Mutations in a 94-residue minibinder against a DUF1934 domain-containing protein from Bacillota

The target is a DUF1934 domain-containing protein from Bacillota, and the sequence used here may be one domain of it. The binder is a 94-residue minibinder. Mutations are tried one after another, each on the best design so far, called the reference. Every structure, contact and ranking described here is computed, and none has been measured.

Target sequence: MRMKDVIISVTGVQQGVNGPDAMELVTAGQYGQDEKETLLTWQESELTGMEGTKTSLCVQPRSVVLSREGTLNTRMEFEEGRKRYFLYETPFGSATMGLNTRRIVNRLGAHGGEIEIDYSVDMDDTIVGRNRFFIRVQEPRPSHISDVTYPN

Starting design: SFAAVVERFAEENRERLRRLLPADADYLRVGPDREERTPRLEAVRDDGDGEEPEARPVDDPRVRRLVARLYAQLHFYGMFDGRLYGLEIRLYLR

In silico complex, binder last:
Amino acid sequence: MRMKDVIISVTGVQQGVNGPDAMELVTAGQYGQDEKETLLTWQESELTGMEGTKTSLCVQPRSVVLSREGTLNTRMEFEEGRKRYFLYETPFGSATMGLNTRRIVNRLGAHGGEIEIDYSVDMDDTIVGRNRFFIRVQEPRPSHISDVTYPN
Amino acid sequence: SFAAVVERFAEENRERLRRLLPADADYLRVGPDREERTPRLEAVRDDGDGEEPEARPVDDPRVRRLVARLYAQLHFYGMFDGRLYGLEIRLYLR
């Protein structure tokens, strides 16, 4: 699969005490698509507290897998209508988490696009979070044609 | 905010934590050991008399599971999930 440079915008929306909270990240990453899947990947940084972690999103017709590898390790498989489970590891122990995917809206194409995932996470069938990921993938906008600067 | 999630978690679990922790504990301290960079989970008694608070390690699996639930709530809260592992969190048992 051939990968190309892109700009990735990630918006996470969660239920907060006074209604929804939203967090945004814009970063550079890699994007590719073939007949089987779409792959999106980026390096995390100190801004997100996950320096040394590579985050990937593998999008297939019926599922999306979010993976984090490095200083943090996570694998979450999203599939509408099918409850999945994943291991969430913390420094103080691990827990089997339930992943309930309410909706996936995939509008990713050859040149980028958008994907949205609405889901909830539970521990022992008790909801610990309701989240929505919205990811936009854009090819880099051409800046100015390079200016040639000559010494005086 | 992370603080709001922590405060709500502490309120919802205060009675259970009181039953699982030493009766004289004022709070549960969760976070990296700043000196050794290892995770710590400690019941802390702080008499407020200017002396160093007395901290005792907690190894109860029921407490560890509650703390794992807190981390899950914070992790799936937003894009700041990784930074929570560098924070010291105090769950007061008032």
């Amino acid at each position: 699969m051939r990968m190309k440079d892109v700009i990735i915008s990630v918006t996470g929306v969660q239920q907060g005490v006074n209604g929804p909270d939203a967090m945004e990240l814009v970063t550079a990453g890699q994007y590719g698509q073939d007949e089987k899947e779409t792959l999106l990947t980026w390096q995390e940084s100190e801004l997100t507290g996950m320096e040394g972690t590579k985050t990937s999103l593998c999008v297939q017709p019926r599922s999306v897998v979010l993976s984090r590898e490095g200083t943090l390790n996570t694998r979450m498989e999203f599939e509408e209508g099918r409850k999945r489970y994943f291991l969430y590891e913390t420094p103080f122990g691990s827990a089997t988490m339930g992943l309930n995917t309410r909706r996936i809206v995939n509008r990713l194409g050859a040149h980028g696009g958008e994907i949205e995932i609405d889901y909830s996470v539970d521990m022992d069938d008790t909801i610990v979070g309701r989240n929505r990921f919205f990811i936009r993938v854009q090819e880099p906008r051409p800046s100015h044609i390079s200016d040639v600067t000559y010494p005086n | 905010s992370f603080a709001a999630v922590v405060e709500r978690f502490a309120e919802e679990n205060r009675e259970r934590l009181r039953r699982l922790l030493p009766a004289d504990a004022d709070y549960l301290r969760v976070g990296p050991d700043r000196e050794e960079r290892t995770p710590r989970l400690e019941a802390v008694r702080d008499d407020g008399d200017g002396e160093e608070p007395e901290a005792r390690p907690v190894d109860d699996p029921r407490v560890r599971r509650l703390v794992a639930r807190l981390y899950a709530q914070l992790h799936f809260y937003g894009m700041f999930d990784g930074r929570l592992y560098g924070l010291e969190i105090r769950l007061y048992l008032r």

In the starting model, helix 2 of the binder carries most of the interface. Its F76 packs against target M76, F86 and V121, and its Y77 hydrogen-bonds to target D21. Nearby, H75 and A72 rest on target Y88, and Q73 on target V128. R65 pairs its positive charge with target D124, while the side chain of R69 hydrogen-bonds to the backbone of target M123. At one edge, binder V30, P39, L41, R64 and V67 gather around target F92, an exposed aromatic ring. Helix 3 adds R83, against target G49, and Y85, which packs on target L72 and P91 and hydrogen-bonds to target Y88.

Trial 1 makes one mutation, T to I at position 38, in a binder loop. T38 has no steady contact with the target, so the change swaps a small polar side chain for a larger greasy one beside the interface. Predicted affinity is about level with the reference, which stays as it is. I38 also finds no steady contact, which fits the flat result. The contacts of R65 with target M123 and D124 drop out of this model, without a clear cost.

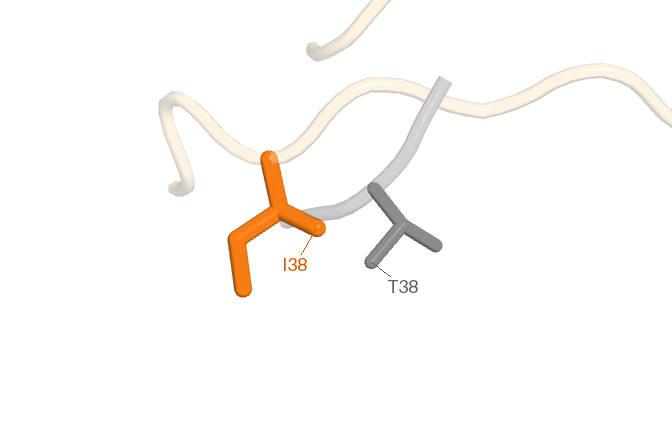
Close-up of T38I, with the old side chain gray and the new one orange; target residues would be blue, but none is close enough to be drawn. These views use one predicted model apiece and draw its polar contacts as dashes; only those that persist from model to model count as bonds in the text.

Trial 2 combines three mutations: R to L at position 65, R to V at position 69 and R to Y at position 83. In the reference, R65 packs on target M123 and forms a salt bridge with target D124, R69 holds the backbone of target M123, and R83 packs on target G49. The triple mutant ranks far worse, and the reference is kept. The model gives no reliable placement for the new side chains. A likely factor is the loss of two positive charges near target D124, though the trial cannot separate the three changes.

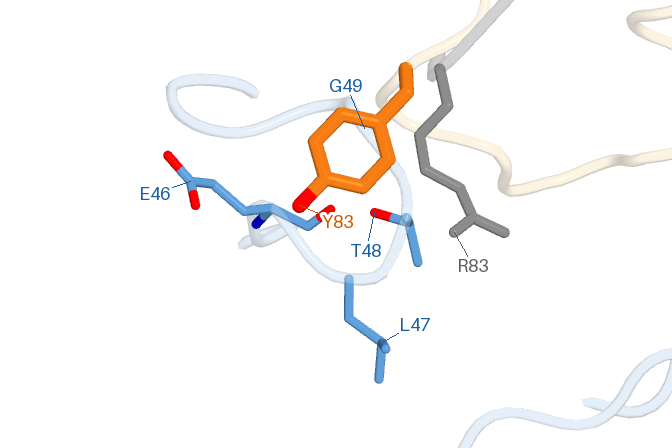
Close-up of R83Y, the variant laid onto the earlier design's pose, with target E46, L47, T48 and G49.

Trial 3 changes A to I at position 4, in helix 1. A4 sits at the rim, where its small methyl group makes only slight contact with target V17. Predicted binding is essentially unchanged, and the reference carries on. I4 does pack on target V17, but R65 loses its contacts with target M123 and D124 in the same model. The gain at the rim may simply be too small to matter.

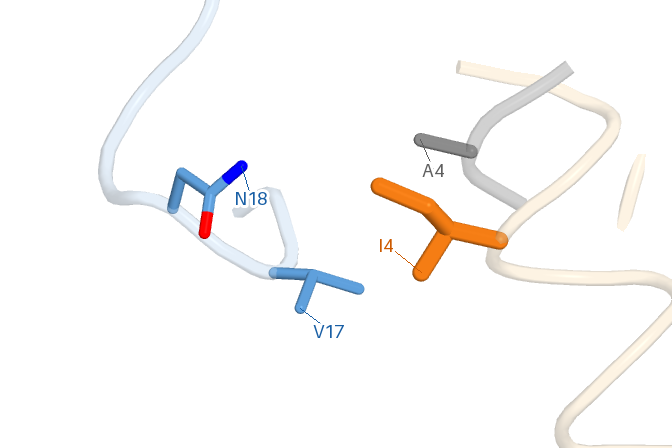
Close-up of A4I, with target V17 and N18.

Trial 4 changes F to L at position 76, in the middle of helix 2. F76 packs its ring on target M76, F86 and V121, and its backbone hydrogen-bonds to target N131. The mutant is computed to be unfavorable relative to the reference, which is retained. The new interface has no dependable model, so its contacts cannot be read. Leucine is greasy but smaller than phenylalanine and has no aromatic ring, so it probably fills this part of the target less well.

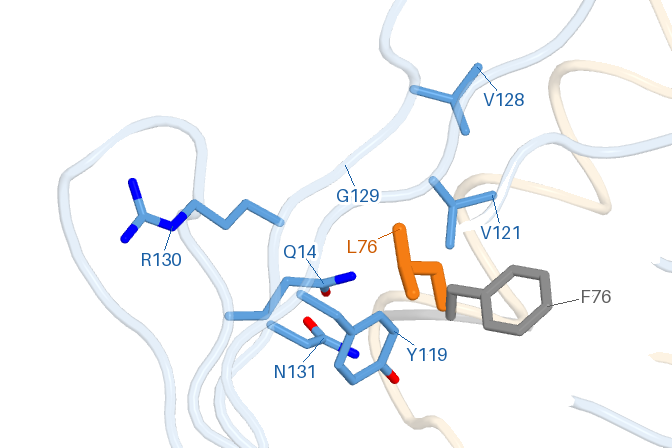
Close-up of F76L, with target Q14, Y119, V121, V128, G129, R130 and N131.

Trial 5 makes three mutations: A to F at position 4, V to N at position 67 and F to I at position 76. A4 lies near target V17, V67 packs on target F92, and F76 occupies the nonpolar site just described. Predicted affinity is far lower, so the reference does not change. Again the modelled placement is too uncertain to interpret. Putting a polar asparagine against target F92 and removing the ring at position 76 could both contribute, but their shares are unknown.

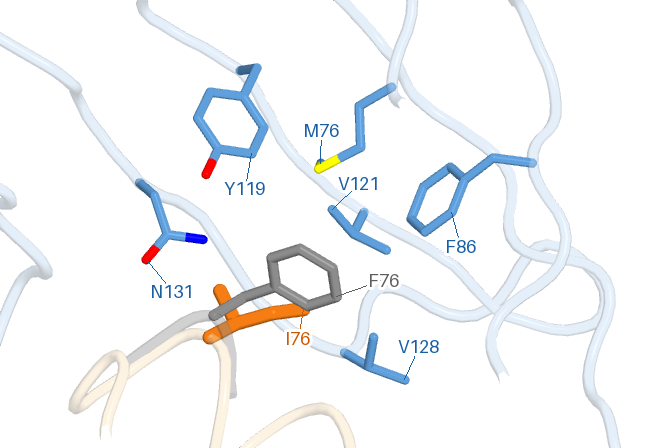
Close-up of F76I, with target M76, F86, Y119, V121, V128 and N131.

Trial 6 combines P to M at position 39, A to Y at position 72 and R to V at position 83. P39 packs on target P91 and F92 from a loop, A72 lies against target Y88 in helix 2, and R83 packs on target G49 from helix 3. The combination ranks far worse than the reference, which remains in place. No trustworthy pose emerges for the new side chains. Tyrosine is much bulkier than alanine, so crowding at position 72 is a plausible cause, but the other two changes may matter as well.

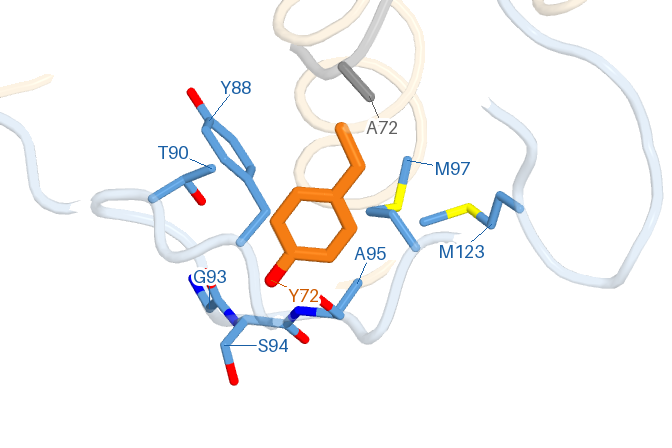
Close-up of A72Y, with target Y88, T90, G93, S94, A95, M97 and M123.

Trial 7 changes R to S at position 40, in strand 2. R40 only grazes target F92, and the mutation removes a long, positively charged side chain. Predicted binding holds steady, and the reference is not replaced. S40 grazes target F92 just as lightly, so the charge seems to do little here. Contacts of R65 and the backbone hydrogen bond of F76 to target N131 are absent from this model, again without a clear penalty.

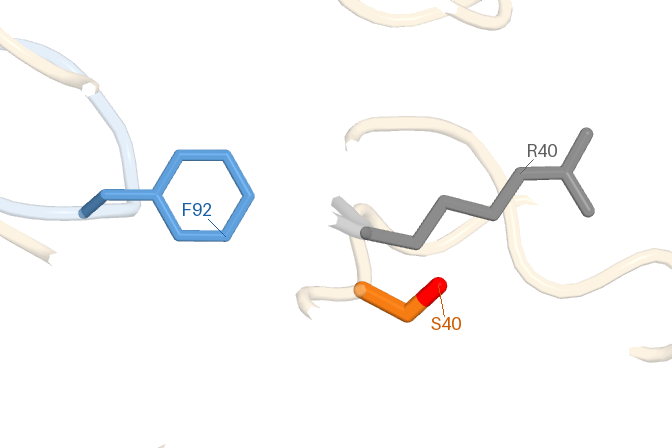
Close-up of R40S, with target F92.

Trial 8 changes H to F at position 75, in helix 2. H75 packs on target Y88, and the mutation exchanges a polar aromatic ring for a nonpolar one. This variant ranks better and becomes the new reference. F75 now packs on target M76, F86, Y88 and V121, and the binder shifts its pose. The likely reason is that a greasy ring suits this largely nonpolar surface better than histidine does. The gain comes even though R64 loses its packing on target F92 and R65 its contacts with target M123 and D124.

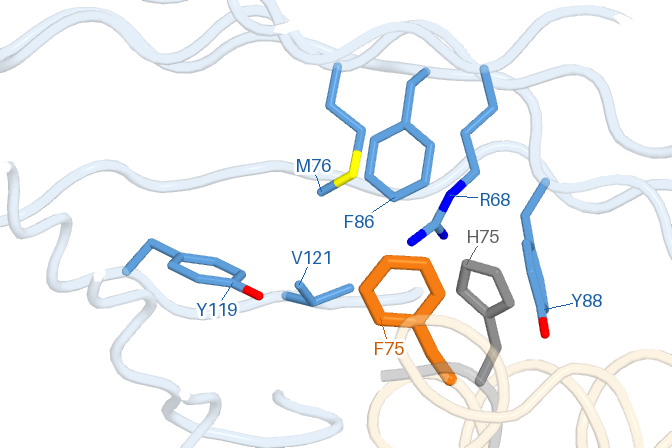
Close-up of H75F, with target R68, M76, F86, Y88, Y119 and V121.

Trial 9, made on the F75 design, changes P to Y at position 39. P39 is the loop residue that packs on target P91 and F92. Predicted affinity is lower, and the reference stands. Y39 touches the same two target residues, and R64 even regains packing on target F92, so the contacts do not explain the loss.

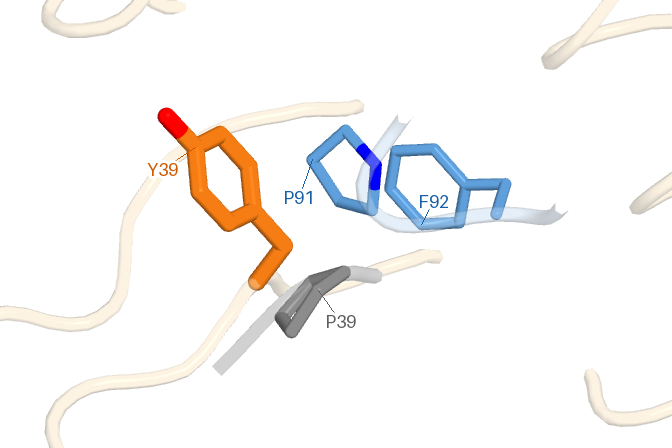
Close-up of P39Y, with target P91 and F92.

Trial 10 changes R to Q at position 64, in helix 2. After the shift in pose, R64 makes only marginal contact with target F92. The mutation keeps a polar side chain but removes its positive charge. The variant ranks on a par with the reference, which is carried forward unaltered. Q64 packs on target G93 instead, and the even result suggests that a charge is not needed at this spot.

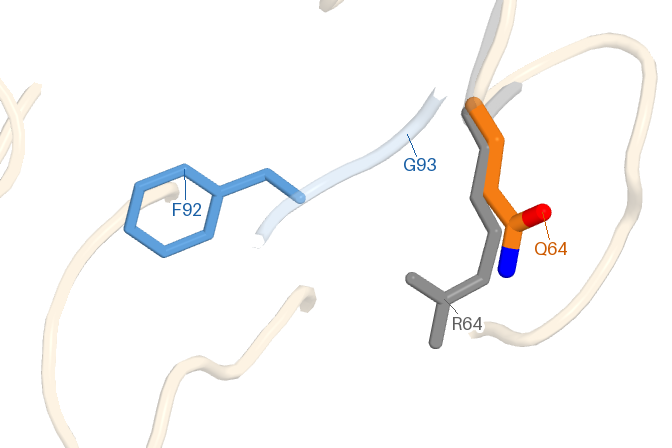
Close-up of R64Q, the old binder laid onto the new pose, with target F92 and G93.

Trial 11 makes three mutations: R to P at position 8, F to L at position 80 and Y to W at position 85. R8, in helix 1, lightly meets target V17 and N18. F80, near the end of helix 2, packs on target V10, G12, M23 and F133. Y85, in helix 3, packs on target P91 and hydrogen-bonds to target Y88. The triple mutant is computed to be strongly unfavorable, and the reference survives. L80 keeps only target M23, while W85 packs on target L72, Y88, T90 and P91 but loses the hydrogen bond. The smaller side chain at position 80 may leave nonpolar surface uncovered, although proline within helix 1 could also be disruptive.

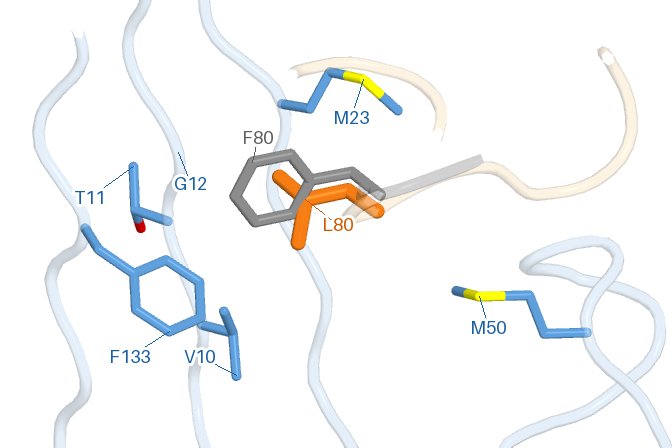
Close-up of F80L, with target V10, T11, G12, M23, M50 and F133.

Trial 12 changes A to V at position 68, in helix 2. A68 has no steady contact with the target in the reference, and valine is a modestly larger nonpolar side chain. Predicted binding is stronger, and this design becomes the reference. V68 packs on target G93 and M123. R65 also regains target M123 and D124 and adds a hydrogen bond to the backbone of target S94. The added nonpolar bulk probably fills space that alanine leaves open.

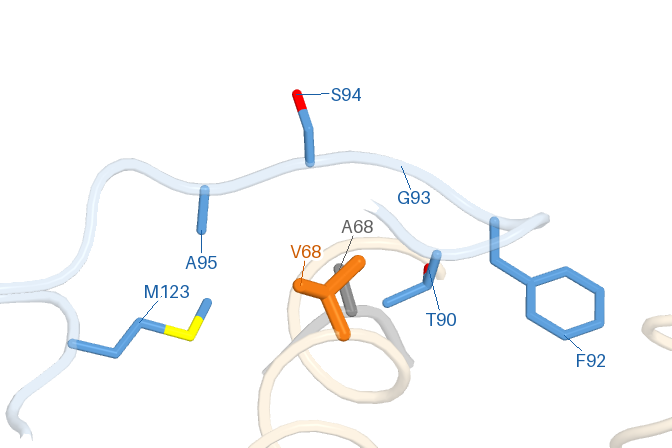
Close-up of A68V, with target T90, F92, G93, S94, A95 and M123.

Trial 13 combines R to M at position 8, R to W at position 40 and F to H at position 76. R8 packs on target V17, and R40 grazes target F92. F76 packs on target M76, F86, Y88 and V121, with a backbone hydrogen bond to target N131. Predicted affinity shows no clear change, so the reference stays put. M8 and W40 keep the old contacts, while H76 moves to target G12, V13 and Q14. Histidine still offers a ring, which may be why position 76 tolerates it here, but the other two mutations could mask a cost.

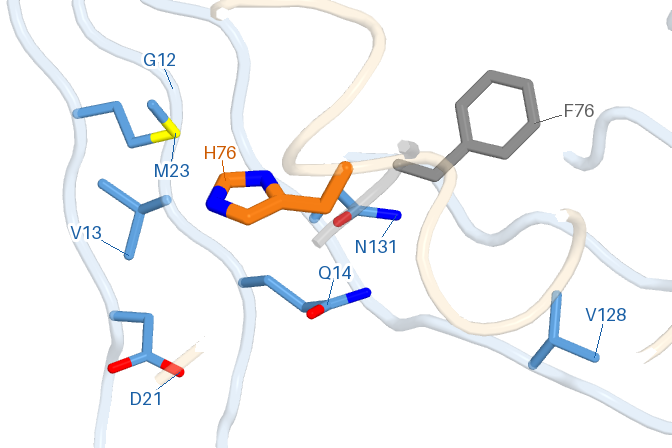
Close-up of F76H, with target G12, V13, Q14, D21, M23, V128 and N131.

Trial 14 makes three mutations: P to R at position 32, E to R at position 51 and Q to E at position 73. P32 and E51 are loop residues with no steady target contact, while Q73, in helix 2, packs on target V128. The combination ranks better and takes over as the reference. R32 and R51 still touch nothing steadily, and E73 packs on target V128 as Q73 did. Elsewhere, V68 adds target F92, and A72 moves from target Y88 to target M97 and M123. These contacts do not show which mutation helps, so the gain belongs to the trio.

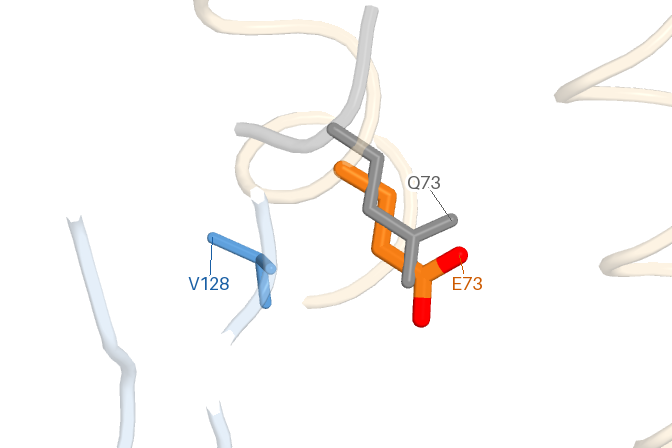
Close-up of Q73E, with target V128.

Trial 15 changes V to S at position 30, in strand 1. V30 packs on target F92, and serine is smaller and polar. The variant ranks worse, leaving the reference as it was. S30 still packs on target F92, but its hydroxyl group is probably a poorer partner for an aromatic ring than valine's nonpolar surface. The model also loses the hydrogen bond from the backbone of S1 to target D21 and the packing of F75 on target M76.

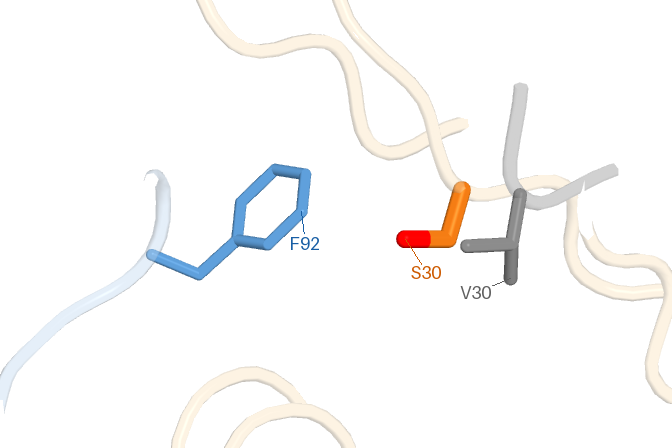
Close-up of V30S, with target F92.

Trial 16 combines S to G at position 1, R to F at position 69 and M to R at position 79. The backbone of S1 hydrogen-bonds to target D21. R69 holds the backbone of target M123 and forms a salt bridge with target D124. M79 packs on target M76, and its backbone hydrogen-bonds to target R68. Predicted binding is far weaker, and the reference holds. G1 has no steady contact, F69 packs on target M123, T126 and V128, and R79 packs on target M23. Losing the positive charge opposite target D124 is a reasonable suspect, but the three effects cannot be divided.

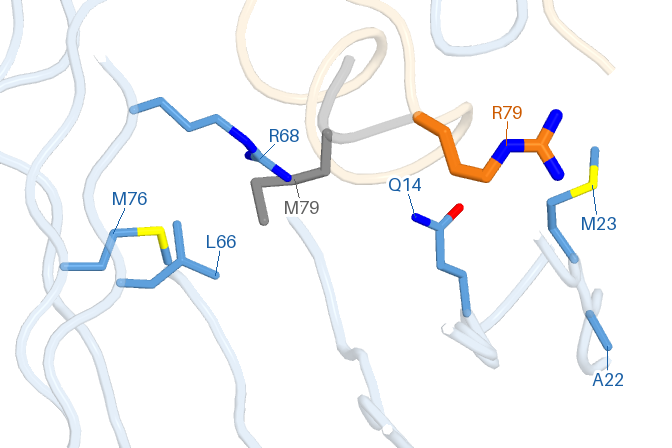
Close-up of M79R, with target Q14, A22, M23, L66, R68 and M76.

Trial 17 makes three mutations in helix 2: V to S at position 68, F to M at position 75 and F to I at position 76. V68 packs on target F92, G93 and M123. F75 covers target M76, F86, Y88 and V121, and F76 now packs on target G12, V13, Q14, D21, A22 and M23. Predicted affinity drops sharply, and the reference is untouched. S68 makes only light contact, M75 loses target M76, and I76 settles on target Q14, V121, G129 and N131. Two aromatic rings and a nonpolar side chain disappear together, which probably weakens the packing, though no single change can be blamed.

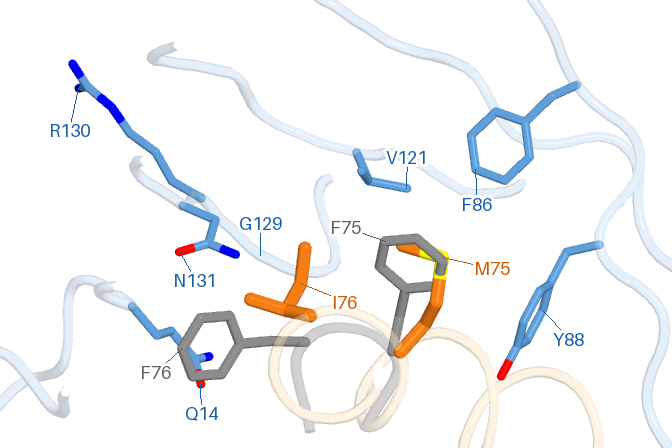
Close-up of F76I and F75M, with target Q14, F86, Y88, V121, G129, R130 and N131.

Trial 18 changes G to D at position 86, in helix 3. G86 has no steady target contact, and aspartate adds a negative charge. The variant ranks level with the reference, which is kept. D86 also makes no steady contact, consistent with a position that matters little to the interface.

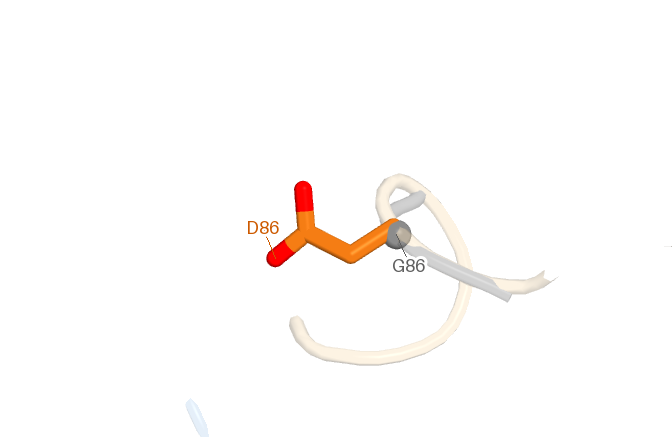
Close-up of G86D; no target residue is close enough to be drawn.

The best design overall is therefore the one from trial 14. It carries P32R, E51R, A68V, Q73E and H75F, and its predicted affinity is far higher than that of the starting design.

Final design: SFAAVVERFAEENRERLRRLLPADADYLRVGRDREERTPRLEAVRDDGDGREPEARPVDDPRVRRLVVRLYAELFFYGMFDGRLYGLEIRLYLR

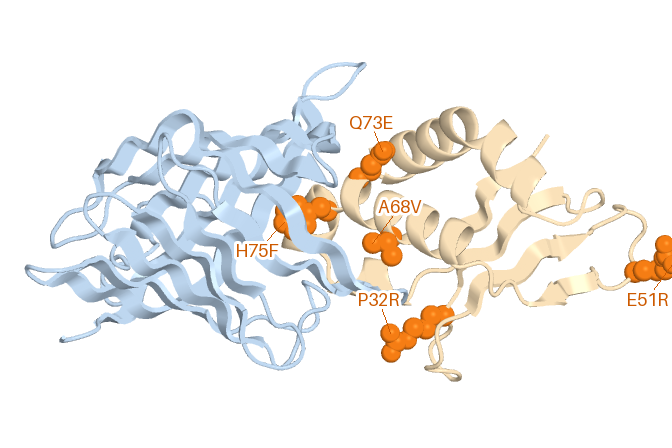
The whole final complex, with the target pale blue, the binder pale orange, and the side chains that differ from the start shown as orange spheres.

Taken together, the predictions favor a binder that lays a mostly nonpolar helix across this target. Position 75 wants a nonpolar aromatic side chain against target M76, F86, Y88 and V121: phenylalanine ranks better than histidine, and methionine appears only in a combination that fares far worse. Position 76 favors phenylalanine over leucine. Isoleucine there occurs only in poorly ranked combinations, while histidine is tolerated in one combination. Position 80 appears to want phenylalanine's bulk near target V10, G12, M23 and F133, although leucine was tried only alongside other changes. At position 68, valine is favored over alanine for reaching target G93 and M123.

Around target F92, valine is preferred to serine at position 30, and proline to tyrosine at position 39. Arginine at position 69 is worth keeping for target M123 and D124, since both replacements belong to combinations that rank far worse. The case for arginine at position 65 is less settled, because its modelled contacts come and go without a consistent effect. Positions 38, 40, 64 and 86 tolerate the single changes tried, so they offer room for other design needs. The main things to avoid are shrinking the aromatic side chains of helix 2, placing polar groups against target F92, and giving up positive charge near target D124, with the last resting on combined mutations alone.